Substitutions in a nanobody against an EfeO-type cupredoxin-like protein

The target was an EfeO-type cupredoxin-like domain-containing protein from an unclassified Chloroflexota bacterium.

Target sequence: MEIGPSPVPSSTGSAALPATPATSAGAVDLVMRIDMAGFTPPDLDAPADRPIRLRIVNPDNSHHSDGGGVHGFTVPSLGVDVKVPPLTSMVITIPAAPAGEYAFYCDTCCGGKENPSMNGTLRMRA

Starting nanobody, numbered sequentially like the target: QVQLQESGGGLVAAGGSLRLSCAASGNFSSIKSAGWYRQAPGKERELVASINSGGSTDYADSVKGRFTISRDNAKNTVYLAMASLKPEDTAVYYCAANNQNVLIEDENGRPIYYYWGQGTQVTVSS

Backbone model:
């Protein structure tokens, strides 16, 4: 996924539109930080078969040399590939998925997925 | 690597209709969610219509009942059908999209799109 030359609309967009379909009814709310030290917490727990509404916080600034402070949240088995700009938080809604363990990693900086600190597990319990 | 390309803009008289198209190409797989934005001279870019991966749509109040967003998965194309056009609709229109099922939002619940088109001019004469 590229964040390329196209601007992110949230910084330049209008406040006139209501949010895309608002609440994911039955969603489970989670919070996670990603920074140069990795994911906090590195393991997320949620019930299976419900959407996950995950707030991802990136407290790092753009002075980081690899990736310009952008951190990633990639869950390949779920088709998730999200980039979080420096000093920003985002809310992502992951569609309901079956019980299981889903590896995730950051591959934008810090040695990427080869760095154990840039890996984690999303556990969805039956 | 070409991502999104808009077409269908032009000059139209007030009360007229246009249909904008946004085609994904290159290694940009399937469009999962999309939005149409517009920016009039001297104004901030605003989201006017969105469609999520489940097909749910949302519209700015200023265009409700006149504009319709739709997606043709077979053609990997998103459309904005614009009817009852007004001079106030004059703007550059931009397509934005993501190719993953996860819903990505800012803290205010507005969608964030990673891929953007170059824009197409729509001019509505009185």
């Amino acid at each position: 996924m590229e964040i390329g030359p196209s601007p992110v609309p949230s910084s330049t967009g209008s406040a006139a539109l209501p949010a895309t379909p608002a609440t994911s009814a039955g969603a489970v709310d989670l919070v996670m930080r990603i920074d140069m030290a990795g994911f906090t917490p590195p393991d997320l727990d949620a019930p299976a078969d419900r959407p996950i509404r995950l707030r991802i916080v990136n407290p790092d600034n753009s002075h980081h040399s690899d990736g310009g402070g952008v951190h990633g949240f990639t869950v390949p088995s779920l088709g998730v590939d999200v980039k979080v700009p420096p000093l920003t938080s985002m809310v992502i809604t992951i569609p309901a998925a079956p019980a299981g363990e889903y590896a995730f990693y950051c591959d934008t900086c810090c040695g990427g997925k080869e760095n154990p600190s840039m890996n984690g597990t999303l556990r969805m319990r039956a | 690597q070409v991502q999104l390309q808009e077409s269908g803009g032009g000059l139209v008289a007030a009360g007229g209709s246009l249909r904008l198209s946004c085609a994904a190409s290159g290694n940009f797989s399937s469009i999962k969610s999309a939005g149409w934005y517009r920016q009039a001279p001297g104004k901030e870019r605003e989201l006017v219509a969105s469609i999520n991966s489940g097909g749910s749509t949302d519209y700015a109040d200023s265009v409700k009942g006149r504009f319709t967003i739709s997606r043709d998965n077979a053609k990997n194309t998103v459309y904005l059908a614009m009817a009852s056009l007004k001079p106030e609709d004059t703007a550059v229109y931009y397509c934005a999209a993501n190719n993953q099922n996860v819903l990505i939002e800012d803290e205010n619940g507005r969608p964030i799109y990673y891929y953007w088109g170059q824009g197409t001019q729509v001019t509505v004469s009185s």

All structures and effects reported here were computed by a prediction model, and none was measured.

Round 1 tested D58→N + E107→Y against the starting design, the first reference. In CDR2, D58 grazed target L17 and P18, while in CDR3, E107 formed a salt bridge with target R55 and a hydrogen bond with target S89. With these substitutions, the binder was predicted to bind less avidly, and the reference stayed. N58 still brushed target L17. Y107 lay against target R55 without the salt bridge or the hydrogen bond, so losing the carboxylate was the likelier cost.

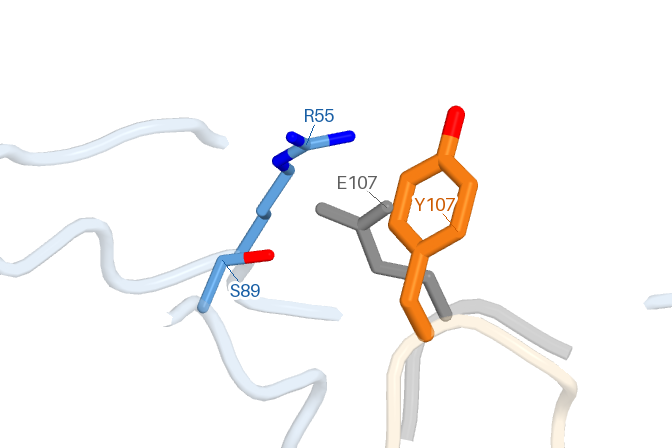
E107→Y beside target R55 and S89, with the old side chain gray, the new one orange and target residues blue. These views use one predicted model apiece and draw its polar contacts as dashes; the description keeps to bonds found in a majority of the models.

Round 2 evaluated L103→A + I104→N + Y115→H, all in CDR3. L103 rested on target T93 and shared a backbone hydrogen bond with it, I104 sat against target V82 and I92, and Y115 had no lasting contact. This binder was predicted to bind far more weakly than the reference. It could not be placed reliably on the target. Shrinking one aliphatic side chain and making its neighbour polar probably removed important hydrophobic packing.

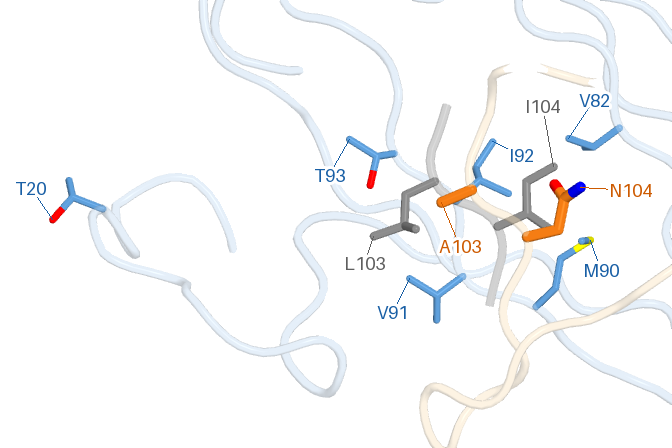
L103→A and I104→N near target V82, I92 and T93.

Round 3 made R110→L + P111→D in CDR3, where R110 skimmed target S14 and P111 had no steady partner. Grafting the pair onto the reference greatly loosened its predicted grip. L110 met target A19 and D111 brushed target S14, but binder L103 lost its packing against target T93. Proline restricts the backbone, so replacing it may have disturbed the loop some distance away.

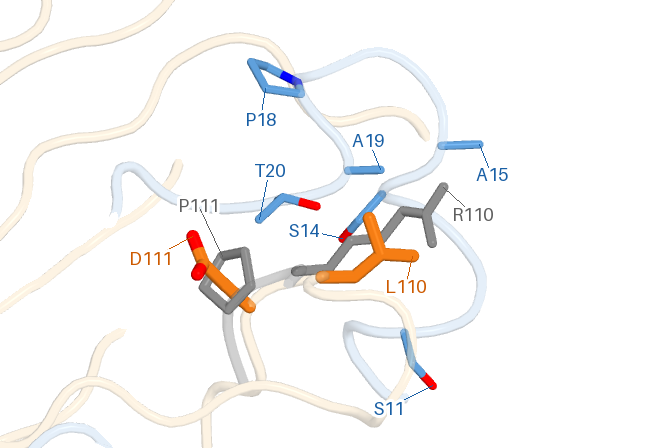
R110→L and P111→D near target S14 and A19.

Round 4 introduced N101→L + L103→I in CDR3. N101 lay at the fringe of target P95, and L103 held target T93. The binder with both was predicted to outbind the reference and replaced it. The pose shifted, but L101 still only grazed target P95 and I103 kept both the packing and the backbone bond to target T93. A β-branched isoleucine may suit pairing with a target strand, although either substitution could have supplied the gain.

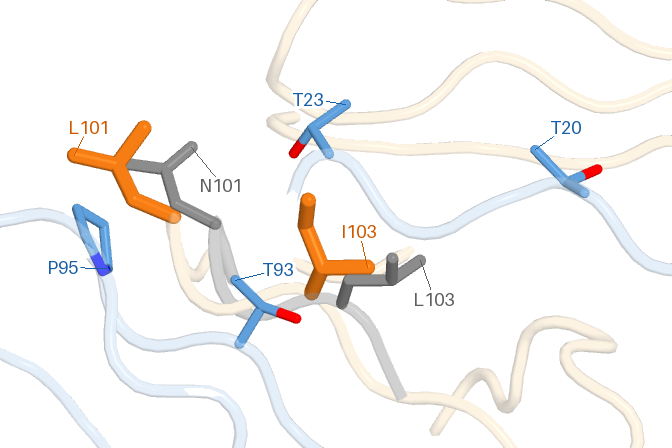
N101→L and L103→I beside target T93 and P95.

Round 5 tried N99→I + I112→V in CDR3. N99 made no steady contact, and I112 leaned on target M90. With this pair, the binder was expected to bind less avidly, and it was set aside. In a shifted pose, V112 still reached target M90 and I99 found no partner, so the contacts left the decline unexplained.

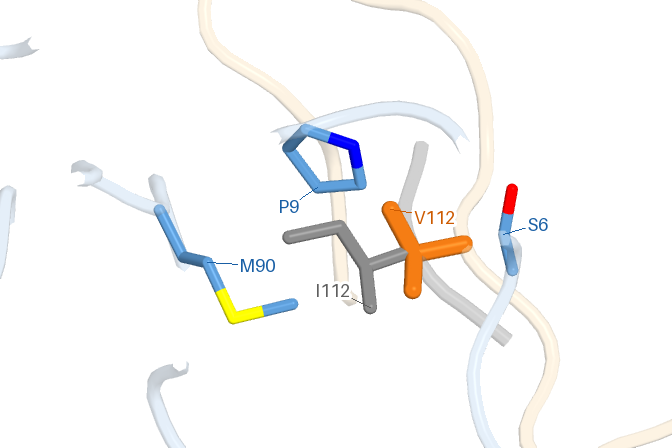
I112→V with target S6, P9 and M90.

Round 6 evaluated N98→D + L101→N + R110→G in CDR3. Of the old residues, only L101 reached the target, lightly, at P95. The computed binding was weaker than that of the reference. N101 kept that light touch, while D98 and G110 had no partners. As the pose moved, binder D58 gained packing against target P18 and binder V102 lost it against target I92. A flexible glycine, or the loss of the leucine, may have unsettled that hydrophobic contact.

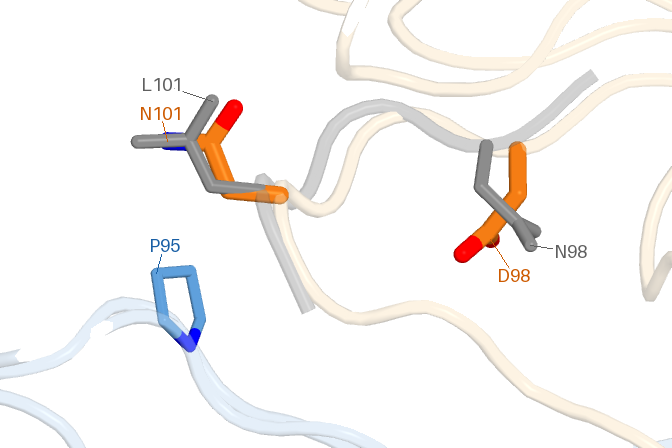
N98→D and L101→N, with target P95.

Round 7 combined A34→G in CDR1 with G54→A + S56→R in CDR2. None of the old residues contacted the target consistently. Grafting them onto the reference improved its predicted grip, and this design became the reference. The pose shifted and R56 brushed target T20 and T23, while G34 and A54 stayed out of contact. Such faint contacts hardly explained the gain, which may have been indirect.

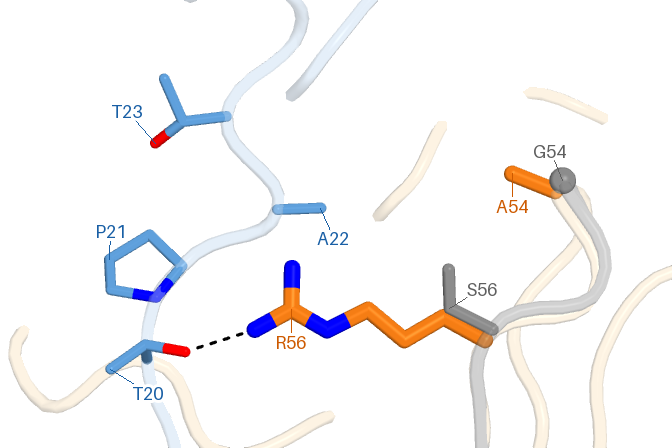
G54→A and S56→R near target T20 to T23.

Round 8 made R56→E + V102→G + R110→G. R56 skirted target T20 and T23, and R110 skirted target S11 and A15, whereas V102 nestled against target I92 and I94. This binder was predicted to underperform the reference by a wide margin. No dependable pose emerged. Removing the valine from a hydrophobic patch was the most obvious suspect, though two positive charges went with it.

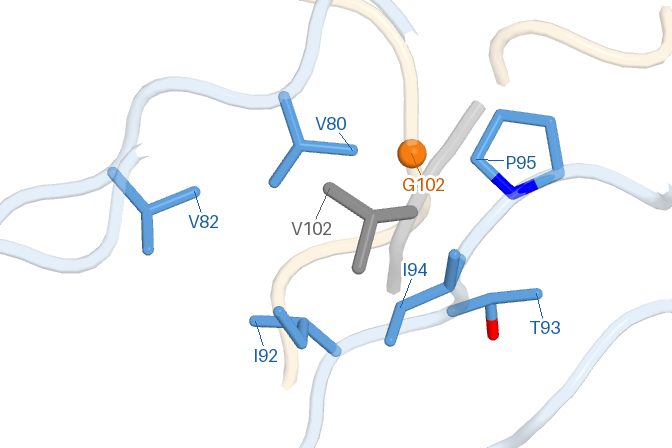
V102→G near target V80, I92 and I94.

Round 9 tested R56→T + I112→V + Y113→F. R56 lightly touched target T20 and T23, I112 lay on target M90, and Y113 in CDR3 grazed target P7. With these substitutions, the binder was predicted to bind much as before, so the reference was kept. The pose shifted, T56 and F113 had no steady contacts, and framework W116 came off target P5, but V112 kept target M90. This suggested that the arginine was dispensable and that valine could serve at 112, pointing back to N99→I in round 5.

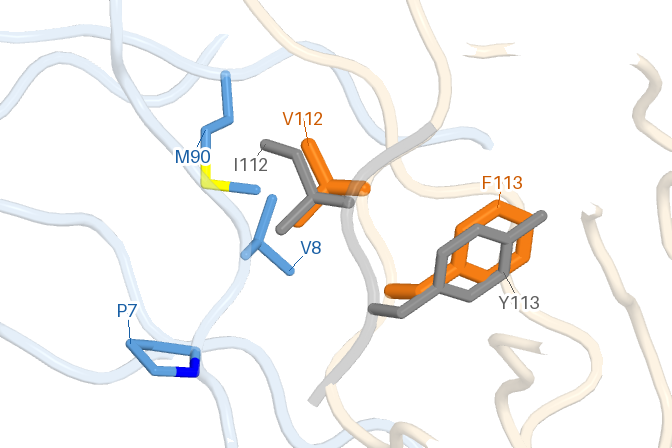
I112→V and Y113→F with target P7, V8 and M90.

Round 10 evaluated R56→S + I103→D + Y113→F. R56 and Y113 made their same marginal contacts, and I103 gripped target T93. This binder was expected to bind far more weakly than the reference. D103 kept the backbone hydrogen bond but lost the side-chain packing. S56 and F113 had no partners, and binder W116 again left target P5. New packing of binder V102 on target V80 and binder I104 on target M90 did not compensate. Since similar changes at 56 and 113 had just been tolerated, the aspartate was probably responsible, being costly to desolvate and poor at forming strands.

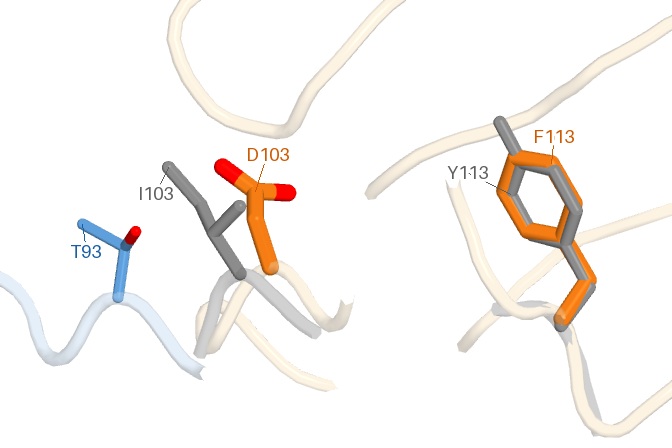
I103→D and Y113→F with target T93, the old binder laid onto the new pose.

Round 11 introduced G109→V + I112→M + Y115→F in CDR3, where only I112 had a steady partner, target M90. Grafting these onto the reference sharply loosened its predicted grip. The model gave no trustworthy placement. Glycine can adopt turn geometries that valine cannot, and methionine is longer and more flexible than isoleucine, so either could have upset the loop.

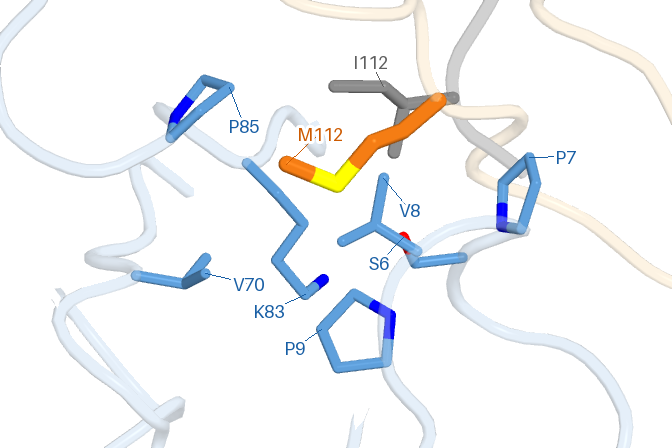
I112→M near target P7, P9, K83 and P85.

Round 12 tried R56→H + I112→M + Y114→V. R56 grazed target T20 and T23, and I112 rested on target M90. Y114, in CDR3, covered target V82 and K83 and hydrogen-bonded to the latter's backbone. The binder with these substitutions fell far short of the reference in predicted binding. In the altered pose, H56 brushed target P21, M112 retained target M90, and binder V102 gained target V80. V114 merely skimmed target P7, so losing the tyrosine's ring and hydroxyl was the likeliest cause.

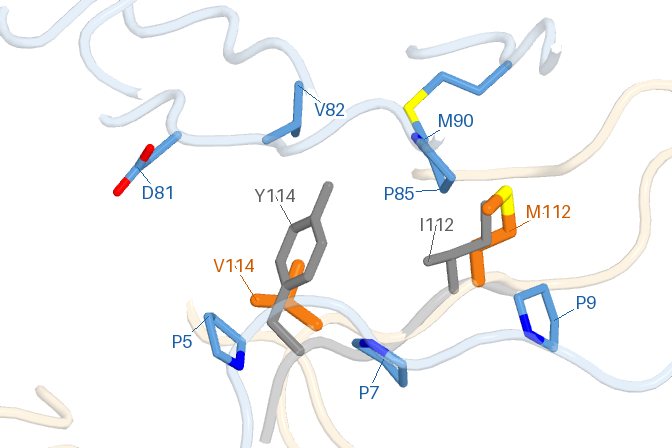
I112→M and Y114→V near target P7, V82 and M90.

Round 13 made R56→Y + E105→I + D106→W. Besides the light contacts of R56, this involved E105, whose backbone paired with target V91, and its CDR3 neighbour D106, which grazed target S89 and V91. With these substitutions, the binder was predicted to bind far less avidly. Its position on the target became uncertain. Isoleucine could in principle make the same backbone bond, so the trouble may have been added bulk or lost negative charge.

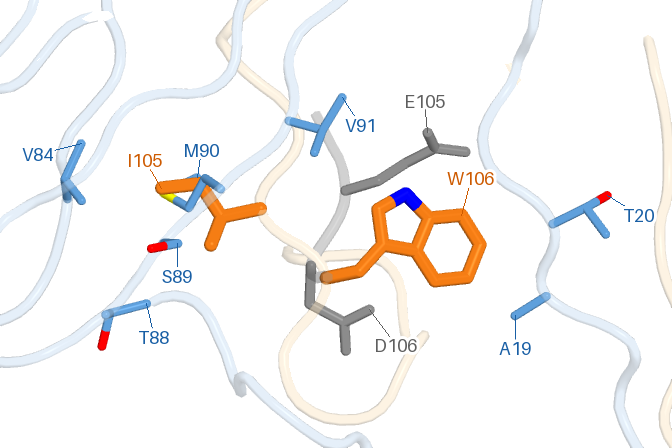
E105→I and D106→W near target S89, M90 and V91, the variant laid onto the earlier design's pose.

Round 14 evaluated L101→N + I103→Y + R110→G. L101 brushed target T93 and P95, I103 held target T93, and R110 brushed target S11 and A15. Computed binding was far weaker than for the reference, and no reliable complex formed in the model. The substitutions at 101 and 110 had featured in a milder loss in round 6, so the large aromatic ring at 103 probably added to the damage.

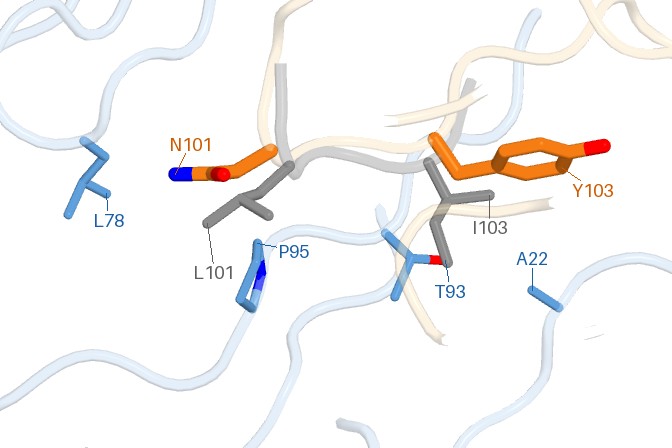
L101→N and I103→Y near target T93 and P95, the variant laid onto the earlier design's pose.

Round 15 tested Y113→F + Y114→L. Y113 skimmed target P7, and Y114 engaged target V82 and K83. Grafting the pair onto the reference greatly weakened its predicted hold. The pose moved, F113 had no partner, binder W116 left target P5, and L114 only grazed target D81. As F113 had been tolerated in round 9, the inference was that an aliphatic side chain could not replace Y114.

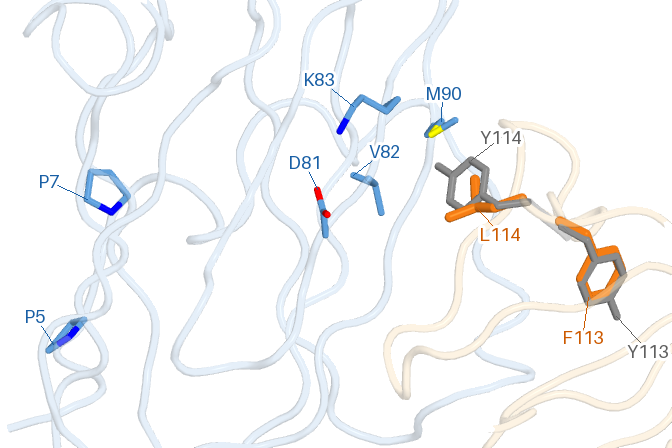
Y113→F and Y114→L near target P7, D81, V82 and K83.

Round 16 combined R56→Y + Q100→S + Y114→F. R56 lay near target T20 and T23, Q100 in CDR3 rested on target D81 and hydrogen-bonded to its backbone, and Y114 bonded to the backbone of target K83. This binder was predicted to underperform the reference badly. It had no credible docked position. Serine is shorter than glutamine and phenylalanine lacks the hydroxyl, so both bonds to this target strand may have been lost together.

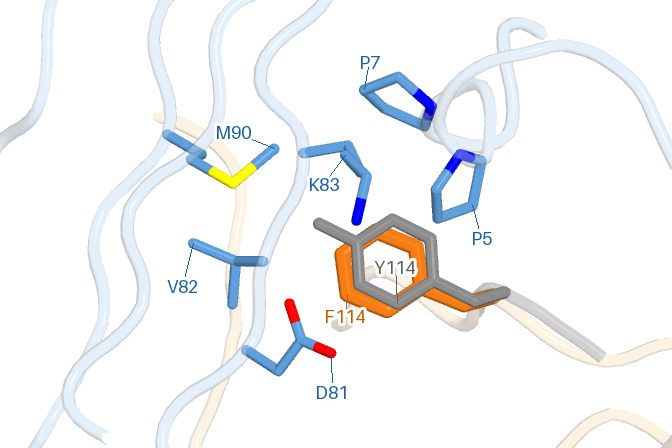
Y114→F near target D81, V82 and K83.

Round 17 introduced V102→S + E105→D + G109→S in CDR3. V102 sat against target I92 and I94, E105 paired with the backbone of target V91, and G109 had no steady contact. With these substitutions, the binder was expected to bind far less avidly. The model again failed to settle on a pose. A polar serine at 102 would suit the hydrophobic patch poorly, consistent with round 8, though the other substitutions could also have distorted the loop.

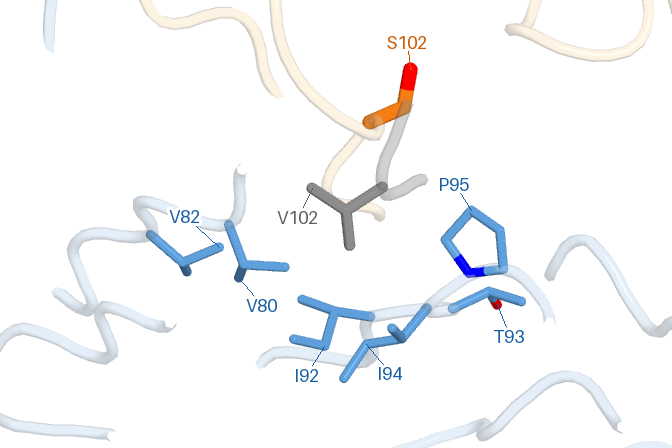
V102→S near target V80, I92 and I94, the variant laid onto the earlier design's pose.

Round 18 evaluated T57→I in CDR2 with N98→D + Y113→F in CDR3. T57 and N98 had no steady contacts, and Y113 grazed target P7. This binder was predicted to bind more strongly than the reference and took its place. None of the new residues held the target, but the pose shifted so that binder E105 formed a salt bridge with target R53, while binder V102 lost target I94. The salt bridge may explain the gain, though no single substitution could be credited.

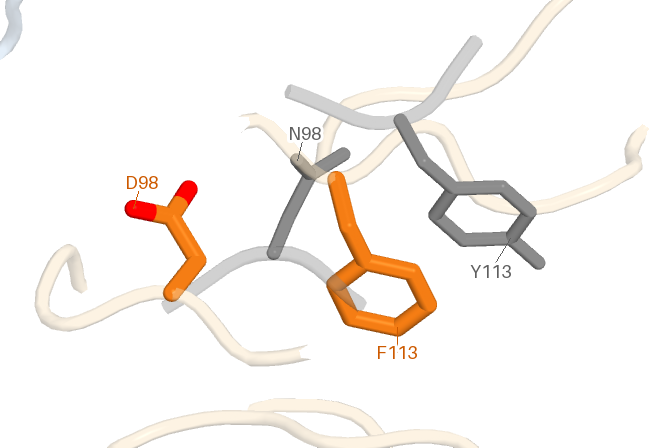
N98→D and Y113→F, with no target residue close enough to be drawn.

The best design overall carried A34→G + G54→A + S56→R + T57→I + N98→D + N101→L + L103→I + Y113→F, from rounds 4, 7 and 18. It had a confidently modelled interface and was predicted to bind far better than the start.

Final sequence: QVQLQESGGGLVAAGGSLRLSCAASGNFSSIKSGGWYRQAPGKERELVASINSAGRIDYADSVKGRFTISRDNAKNTVYLAMASLKPEDTAVYYCAADNQLVIIEDENGRPIFYYWGQGTQVTVSS

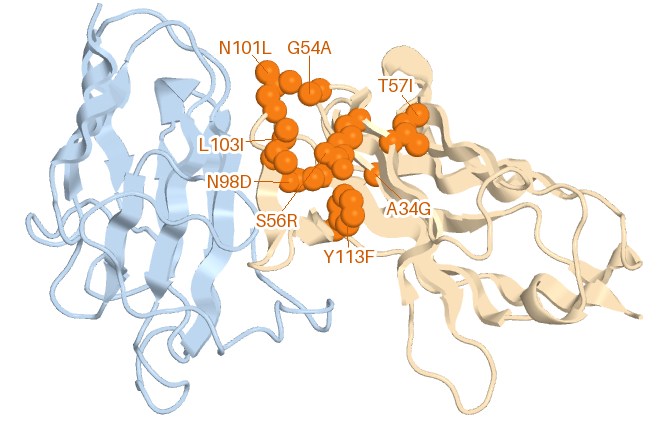
The final complex, with the target pale blue, the binder pale orange and side chains that differ from the start as orange spheres.

The predictions favored a CDR3 running along the target's strands, with the backbones of binder 103 and 105 bonded to target T93 and V91. They favored compact aliphatic side chains there: V102 against target V80 and I92, isoleucine or leucine at 103 against target T93, I104 against target V82 and I92, and isoleucine or valine at 112 against target M90. Binder Q100 and Y114 supplied hydrogen bonds to the backbone of target D81 and K83, and glutamates at binder 105 and 107 matched target R53 and R55. At the edge, binder D106 and W116 rested on target P9 and S6.

The predictions disfavored designs that shrank binder 102 to 104 or made them polar, put an aromatic at 103, removed either glutamate, put methionine at 112, or replaced Y114. Designs altering binder 109 to 111 also fared poorly despite few direct contacts. All these substitutions came in combinations, so individual blame remained an inference. The predicted gains came from conservative or peripheral changes that preserved the central contacts.